# Side-chain replacements in a minibinder against a DUF1330 domain-containing protein

Target, a DUF1330 domain-containing protein from Gammaproteobacteria: MAAYAIVDVHIFDIADYLDYQQALGPLLREAGARYLARGGEFEVFAGHMQPERLIILEFPSHDRLRQFFQGDDYQALLPQQEACCRACVIGVSGLPEPTLP

Starting binder, 93 residues: GKKKKEVLKEFLEFVEQVEKLLQNEDDEQSRKIKELIKELKEKIKKSGPGDEKLIEEIFKLFEKLLVLVYDFYEGDPEFMRLMRAFIKFFKKQ

Predicted complex (target, then binder):
Amino acid sequence: MAAYAIVDVHIFDIADYLDYQQALGPLLREAGARYLARGGEFEVFAGHMQPERLIILEFPSHDRLRQFFQGDDYQALLPQQEACCRACVIGVSGLPEPTLP
Amino acid sequence: GKKKKEVLKEFLEFVEQVEKLLQNEDDEQSRKIKELIKELKEKIKKSGPGDEKLIEEIFKLFEKLLVLVYDFYEGDPEFMRLMRAFIKFFKKQ
Repeated sequence: MAAYAIVDVHIFDIADYLDYQQALGPLLREAGARYLARGGEFEVFAGHMQPERLIILEFPSHDRLRQFFQGDDYQALLPQQEACCRACVIGVSGLPEPTLP
Repeated sequence: GKKKKEVLKEFLEFVEQVEKLLQNEDDEQSRKIKELIKELKEKIKKSGPGDEKLIEEIFKLFEKLLVLVYDFYEGDPEFMRLMRAFIKFFKKQ
């Protein structure tokens, strides 16, 4: 059952951000993650959210998502991440099967 | 001032190289980048000495371009080599 990381990124150093992204990419691939959205156009239809750059990552399971974000490899990148951006990251479990409202 | 104008010249060189890589591409991703490049070129042409607000707009648009090229073409060796060369220049500024 898939799980999803919902990420909002506020970039303040674009050159360092791109370096950070190149370091992050292989780790995400090793974790089995794939991008569903990365920096696409977005609209806020209700509420007070003020995102800048939205990313949606799919992981094979919530356990894999948790192991990635709590793991040593990702944690070792946090100083590099913090030097270039602020990121808000939440993880959410998917449904066992897609359902219609 | 004068160093920002030199940086704008390097922006133009970078966008022309990206255009060359995209000259035979007509998908949605390439069209988005080409439209942003067109906007960048027009704003750079209109910029003059002391037009600090327009220069700031150009820098913000260029940063957006860098992220889009990365997002769409990170797996392409030619784009990534061009990106890395330019990022090294940009960090020196």

The target site comprised a helical stretch from Ile14 to Gln22 and neighbouring strand residues, including Ile11, Arg38 and Arg53. On binder helix 3, Glu63 and Val67 packed against target Ile14, Tyr70 lay against Leu18 and Gln21, and Asp71 formed salt bridges with Arg38 and Arg53. Binder Glu74, in the following loop, also paired with Arg38. On binder helix 4, Arg84 hydrogen-bonded to target Gln22, Ile87 covered Ala15 and Leu18, and Lys91 paired with Asp16 and Asp19.

All structures and binding effects described here were computed, and none is an experimental measurement. Each variant was made from and compared with the reference, the best design up to that point, which was initially the starting binder.

## Tyr70Phe and Asp71Ile

The predicted effect of Tyr70Phe with Asp71Ile was strongly negative. These helix 3 replacements removed a hydroxyl beside target Leu18 and Gln21 and the carboxylate that paired with Arg38 and Arg53. No reliable binding mode emerged. Placing a hydrocarbon against the arginines was a plausible cause, although the replacements were not separated. Neither was kept.

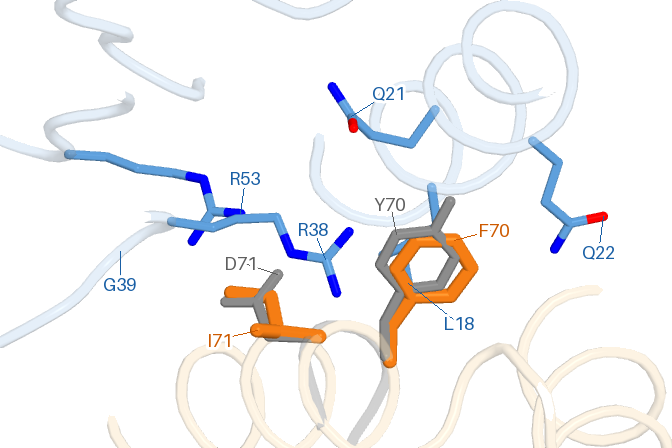
Tyr70Phe and Asp71Ile overlaid on the earlier pose near target Leu18, Gln21, Arg38 and Arg53, with old side chains gray, new ones orange and target residues blue. In every panel, a dashed line is a polar contact in that particular model; the text goes by what most predictions agree on, which may be fewer bonds.

## Leu66Tyr

Leu66Tyr was predicted to be severely damaging. The leucine, on binder helix 3, had only grazed target Leu18, and the tyrosine variant could not be placed on the target with confidence. A large, rigid ring may not have fitted at this position, so leucine stayed.

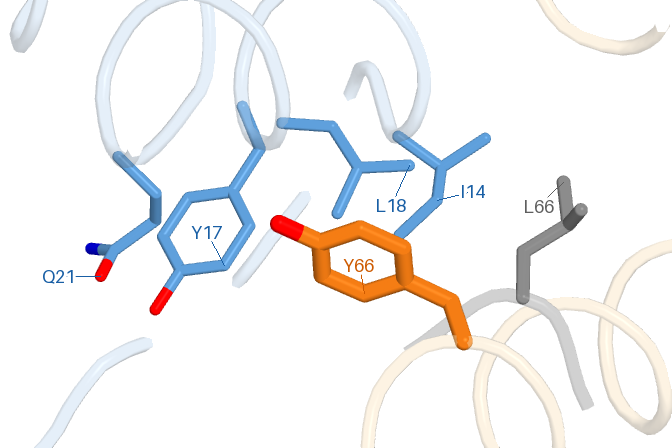
Leu66Tyr superimposed on the earlier pose, with target Ile14, Tyr17, Leu18 and Gln21.

## Arg84Asn

Predicted affinity rose sharply with Arg84Asn. The asparagine on helix 4 preserved the hydrogen bond to target Gln22 with a much shorter, neutral side chain. New packing appeared around it: binder Met80 met Gln22, Met83 met Leu18, and Phe90 met Ala15. This suggested that removing the long arginine let the helix settle more closely against the target. The variant became the reference.

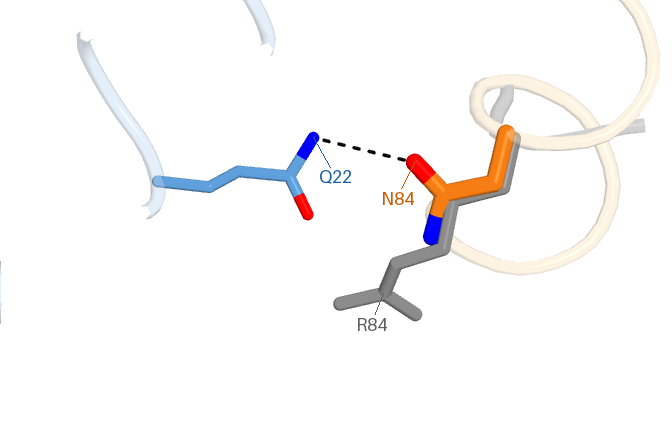
Arg84Asn beside target Gln22.

## Phe62Met

Phe62Met was predicted to be advantageous. Neither side chain at this helix 3 position made a persistent contact with the target, so the interface did not explain the gain. Flexible methionine may have altered packing within the binder. It was carried forward with Asn84 in the new reference.

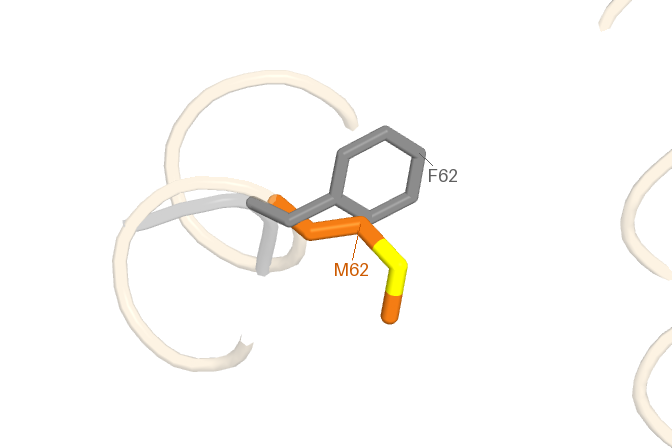
Phe62Met, with no target residue near enough to be shown.

## Ile87Lys

With Ile87Lys, predicted affinity fell steeply. The lysine on helix 4 still lay against target Ala15 and Leu18 and added a salt bridge to Asp19, but binder Met80 lost its contact with Gln22. The ion pair apparently could not compensate for replacing a branched hydrophobic group with a charged one over a nonpolar patch. Ile87 was retained.

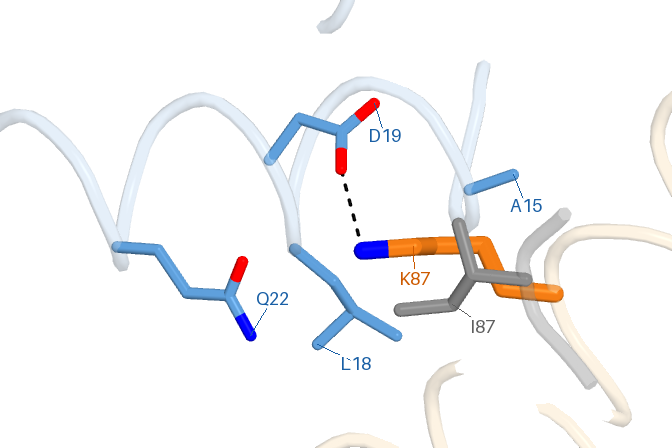
Ile87Lys among target Ala15, Leu18, Asp19 and Gln22.

## Glu63Asp

Glu63Asp was predicted to be tolerated, with essentially no change. The shorter acid on helix 3 still packed against target Ile14, while binder Phe90 lost its contact with that residue. Neither the extra methylene nor that contact seemed important here, and the reference was unchanged.

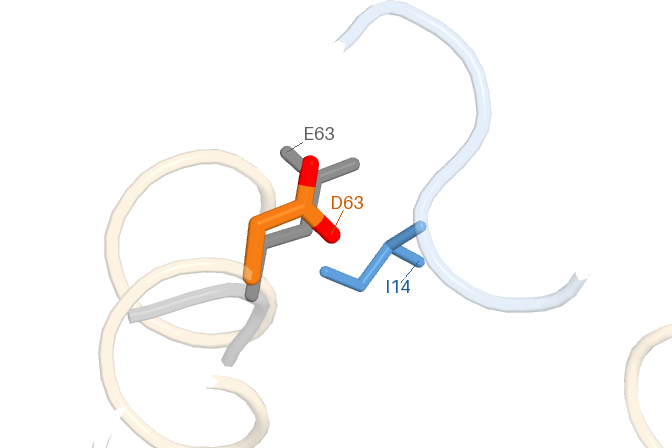
Glu63Asp next to target Ile14.

## Leu66Phe

The predicted effect of Leu66Phe was strongly negative. In the current reference, the leucine packed against target Ile14, whereas phenylalanine only brushed Leu18. Binder Val67 gained packing with Ile14 and Glu74 with Arg38, but Tyr70 lost Gln22 and Phe90 lost Ile14. Together with the tyrosine result, this pointed to aromatic shape or bulk as the difficulty, since omitting the hydroxyl did not remove the penalty. The replacement was discarded.

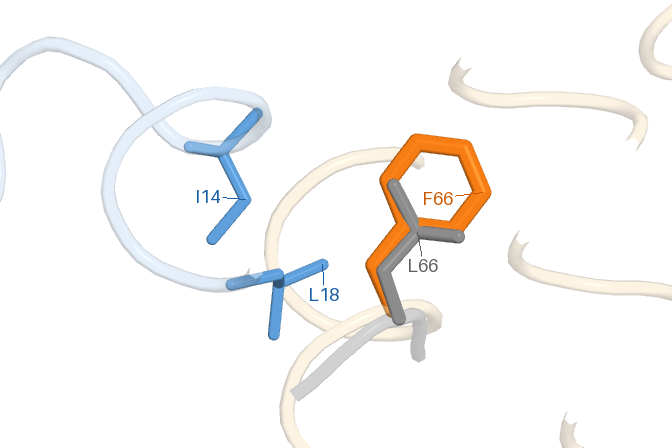
Leu66Phe with target Ile14 and Leu18.

## Glu63Asp and Ile87Lys

Combining Glu63Asp with Ile87Lys lowered predicted affinity. Asp63 stayed against target Ile14. Lys87 touched Ala15, paired with Asp19 and hydrogen-bonded to Gln22, but no longer covered Leu18. Binder Tyr70 also lost a hydrogen bond to the Gln21 backbone, and Met80 lost its packing on Gln22. The single replacements implicated the lysine, although the contacts did not explain why the pair suffered less than Ile87Lys alone. The pair was not adopted.

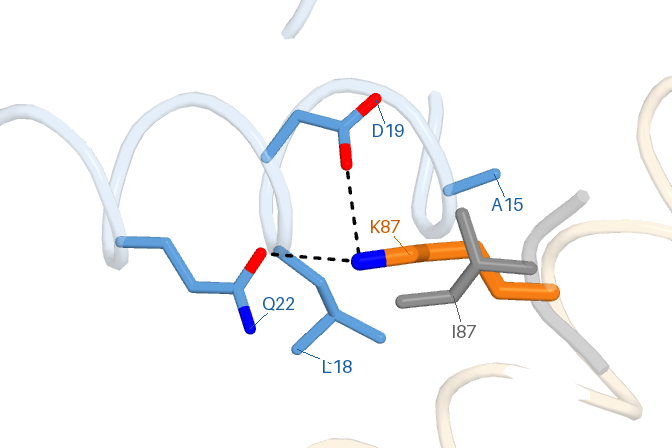
Ile87Lys in the variant also carrying Glu63Asp, with target Ala15, Leu18, Asp19 and Gln22.

## Glu74Asp

Glu74Asp left predicted affinity about where it was. The shorter loop side chain maintained the salt bridge to target Arg38, suggesting that either acid could reach this partner. Binder Leu66 lost contact with Ile14 at no evident cost. The reference kept glutamate.

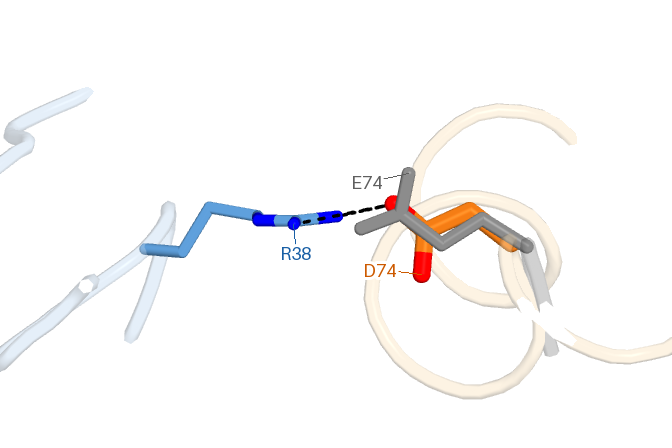
Glu74Asp facing target Arg38.

## Glu74Asp and Ile87Lys

Glu74Asp together with Ile87Lys was predicted to be damaging. Asp74 still paired with target Arg38, and Lys87 lay over Ala15 and Leu18 while pairing with Asp19. Binder Val67 took over from Leu66 against Ile14. As in the other Lys87 variants, Met80 lost contact with Gln22. Because Glu74Asp alone had been neutral, the lysine was again the likely liability, though the penalty was smaller than for Ile87Lys alone. Neither replacement was retained.

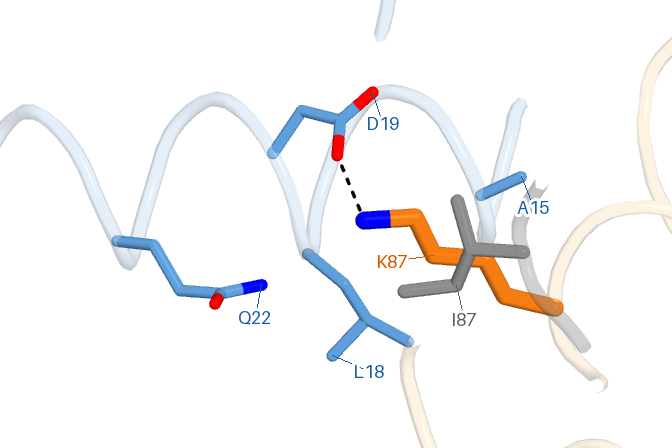
Ile87Lys in the variant also carrying Glu74Asp, near target Ala15, Leu18, Asp19 and Gln22.

## Glu74Arg and Phe90Leu

Predicted affinity fell markedly for Glu74Arg with Phe90Leu. The loop salt bridge to target Arg38 gave way to a close approach of like charges. On helix 4, leucine kept the contact with Ala15 but did not reach Ile14 as phenylalanine had. Repulsion was a reasonable explanation, particularly as the Ile14 contact had disappeared harmlessly with Glu63Asp, but a contribution from Leu90 could not be excluded. The reference stood.

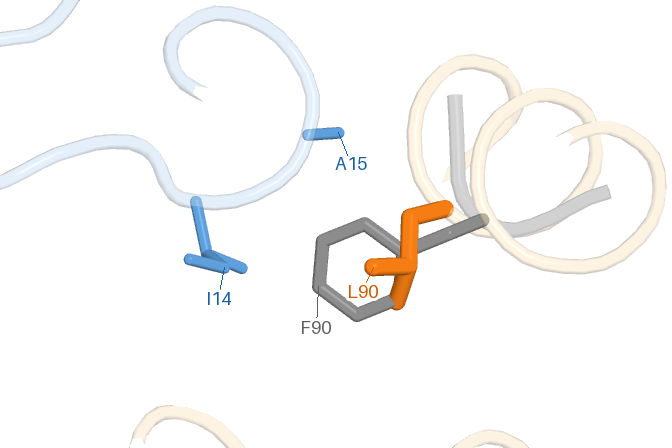
Phe90Leu in the variant also carrying Glu74Arg, with target Ile14 and Ala15.

## Met83Gln and Phe90Ala

For Met83Gln with Phe90Ala, the predicted effect was again strongly negative. Binder Met83 had packed against target Leu18, and Phe90 against Ile14 and Ala15. With one made polar and the other cut back to a methyl group, no dependable complex was obtained. Helix 4 probably lost too much hydrophobic surface, although the share of each replacement was unknown. Both were dropped.

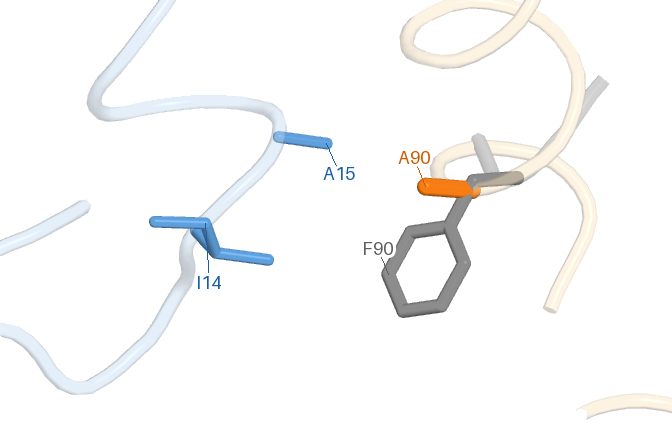
Phe90Ala from the variant also carrying Met83Gln, with target Ile14 and Ala15.

## Asp71Ser

Asp71Ser was predicted to be highly damaging. The salt bridges to target Arg38 and Arg53 disappeared and the binder shifted, leaving Ser71 with a backbone-to-backbone hydrogen bond to Gly40. Binder Tyr70 lost its contacts with Gln21 and Gln22. Val67 reached Ile11, and Glu63 hydrogen-bonded to the Ile14 backbone but approached the like-charged Asp13. The aspartate therefore appeared to help fix the position of helix 3, and it was kept.

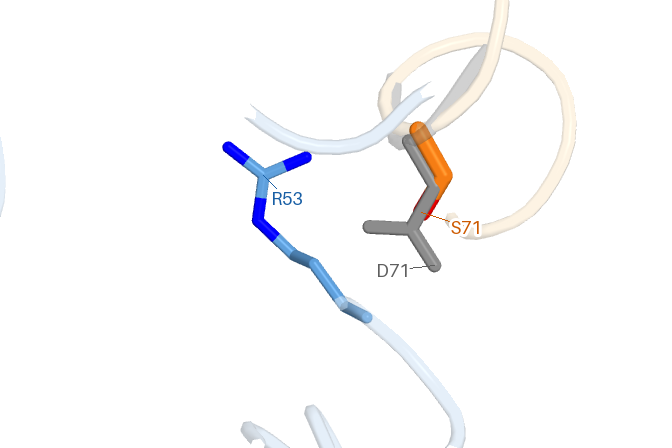
Asp71Ser near target Arg53, with the previous binder overlaid on the new pose.

## Asp71Glu

Predicted affinity also fell with Asp71Glu, though less than with serine. Glutamate preserved the packing on target Arg38 and the salt bridges to Arg38 and Arg53, while binder Leu66 lost contact with Ile14. That loss had been harmless with Glu74Asp, so the contacts gave no clear explanation. The longer, more flexible acid may have fitted the arginines less precisely. Asp71 remained.

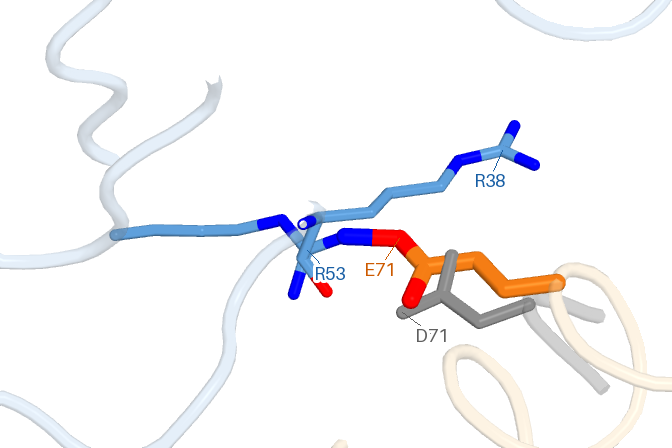
Asp71Glu with target Arg38 and Arg53.

## Ile87Phe and Lys91Gly

Ile87Phe with Lys91Gly had a large negative predicted effect, and the variant had no well-defined placement on the target. Phenylalanine added bulk where isoleucine had covered target Ala15 and Leu18. Glycine removed the side chain that had paired with Asp16 and Asp19, and it may also have loosened the end of helix 4. Either replacement could have been responsible, and neither was carried forward.

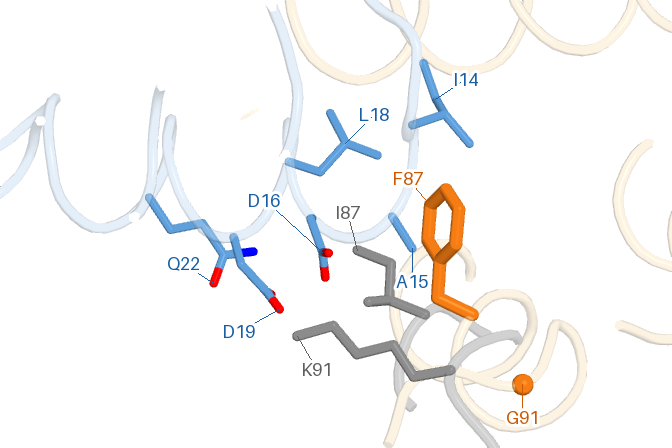
Ile87Phe and Lys91Gly opposite target Ile14, Ala15, Asp16, Leu18, Asp19 and Gln22.

## Lys91Tyr

Lys91Tyr reduced predicted affinity. The tyrosine packed against target Ile14 and Ala15 but gave up the salt bridges to Asp16 and Asp19. Neighbouring binder Lys92 picked up Asp19, while Leu66 and Phe90 lost contact with Ile14. This acidic part of the target seemed better served by a positive charge than by an aromatic ring, and Lys91 was retained.

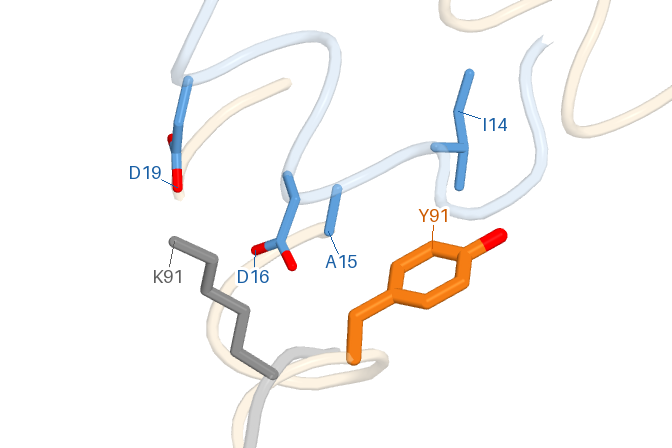
Lys91Tyr with target Ile14, Ala15, Asp16 and Asp19.

## Glu63Asp and Val67Leu

The predicted effect of Glu63Asp with Val67Leu was positive. Valine on helix 3 had made only marginal contact with target Ile11, Ile14, Leu18 and Arg53, whereas the longer leucine packed against Ile11, Ile14 and Tyr17. Asp63 remained against Ile14, and binder Phe90 lost that contact, as with Glu63Asp alone. Since that single replacement had been neutral, better filling of the hydrophobic patch by Leu67 was the likely source of the gain, although leucine was not tested separately. Both replacements entered the reference.

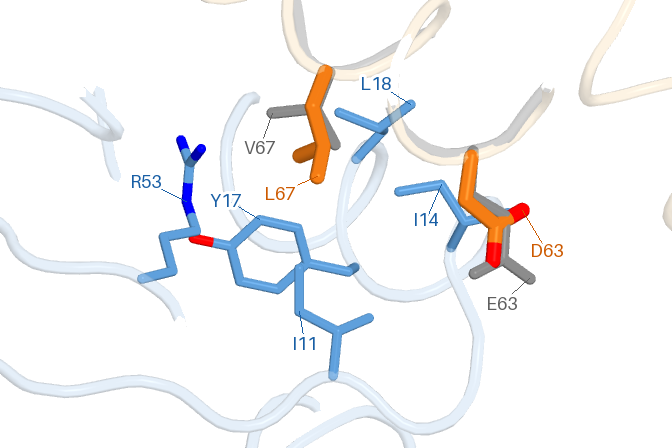
Val67Leu and Glu63Asp with target Ile11, Ile14, Tyr17, Leu18 and Arg53.

## Glu16Asp

Glu16Asp was predicted to be tolerated, without benefit. This position on binder helix 1 had no lasting contact with the target before or after the replacement, and its charge was conserved. The reference was unchanged.

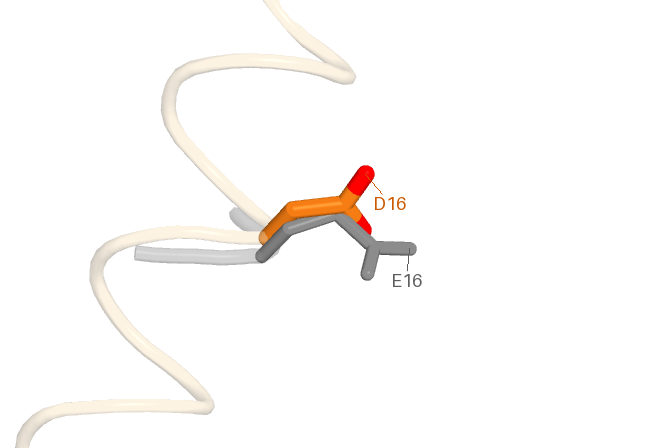
Binder Glu16Asp, with no target residue within drawing range.

## Phe11Tyr and Lys20Ala

Predicted affinity fell when Phe11Tyr was combined with Lys20Ala. Neither position on binder helix 1 engaged the target steadily in either design, so the contacts did not account for the decline. An effect on the binder's own fold was possible but could not be assigned to either replacement. The pair was not kept.

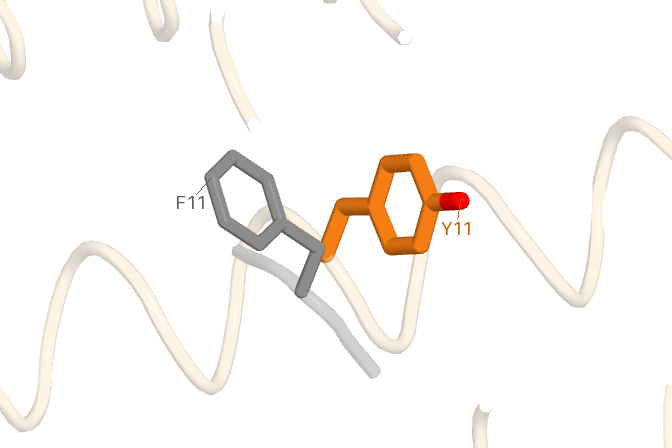
Binder Phe11Tyr in the variant also carrying Lys20Ala, with no target residue close enough to appear.

## The final design and the preferences of the site

The best design carried Phe62Met, Glu63Asp, Val67Leu and Arg84Asn. Its predicted binding was much better than that of the starting binder, and its interface was modelled with confidence.

Final binder: GKKKKEVLKEFLEFVEQVEKLLQNEDDEQSRKIKELIKELKEKIKKSGPGDEKLIEEIFKLMDKLLLLVYDFYEGDPEFMRLMNAFIKFFKKQ

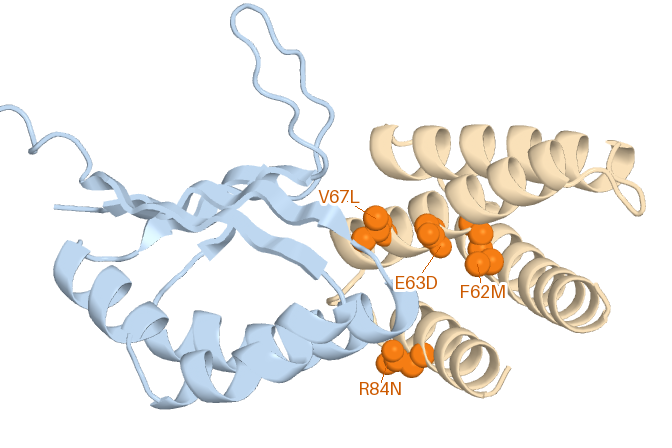
The final complex, with the target pale blue, the binder pale orange and side chains that differ from the start shown as orange spheres.

The predictions favored well-fitted hydrophobic side chains over target Ile11, Ile14, Ala15, Tyr17 and Leu18. Binder Leu66, Leu67, Met83, Ile87 and Phe90 supplied most of this surface. Tyr70 added packing on Leu18 and Gln21 and a hydrogen bond to the Gln21 backbone, although it, Met83 and Phe90 were never replaced singly. A short, neutral hydrogen-bonding residue at binder position 84 suited target Gln22, and methionine was preferred to phenylalanine at position 62, away from direct contact.

Around this patch, the predictions favored complementary charges: aspartate at binder position 71 for target Arg38 and Arg53, either acid at 74 for Arg38, and lysine at 91 for Asp16 and Asp19. Binder Lys32 also paired with target Glu41 in the final model, but this was not probed. The predictions disfavored aromatic rings at binder position 66, removing or lengthening the acid at 71, trading the charge at 91 for a ring and, less certainly, a positive charge at 74. They also disfavored lysine in place of the hydrophobic residue at 87, even though it added a salt bridge.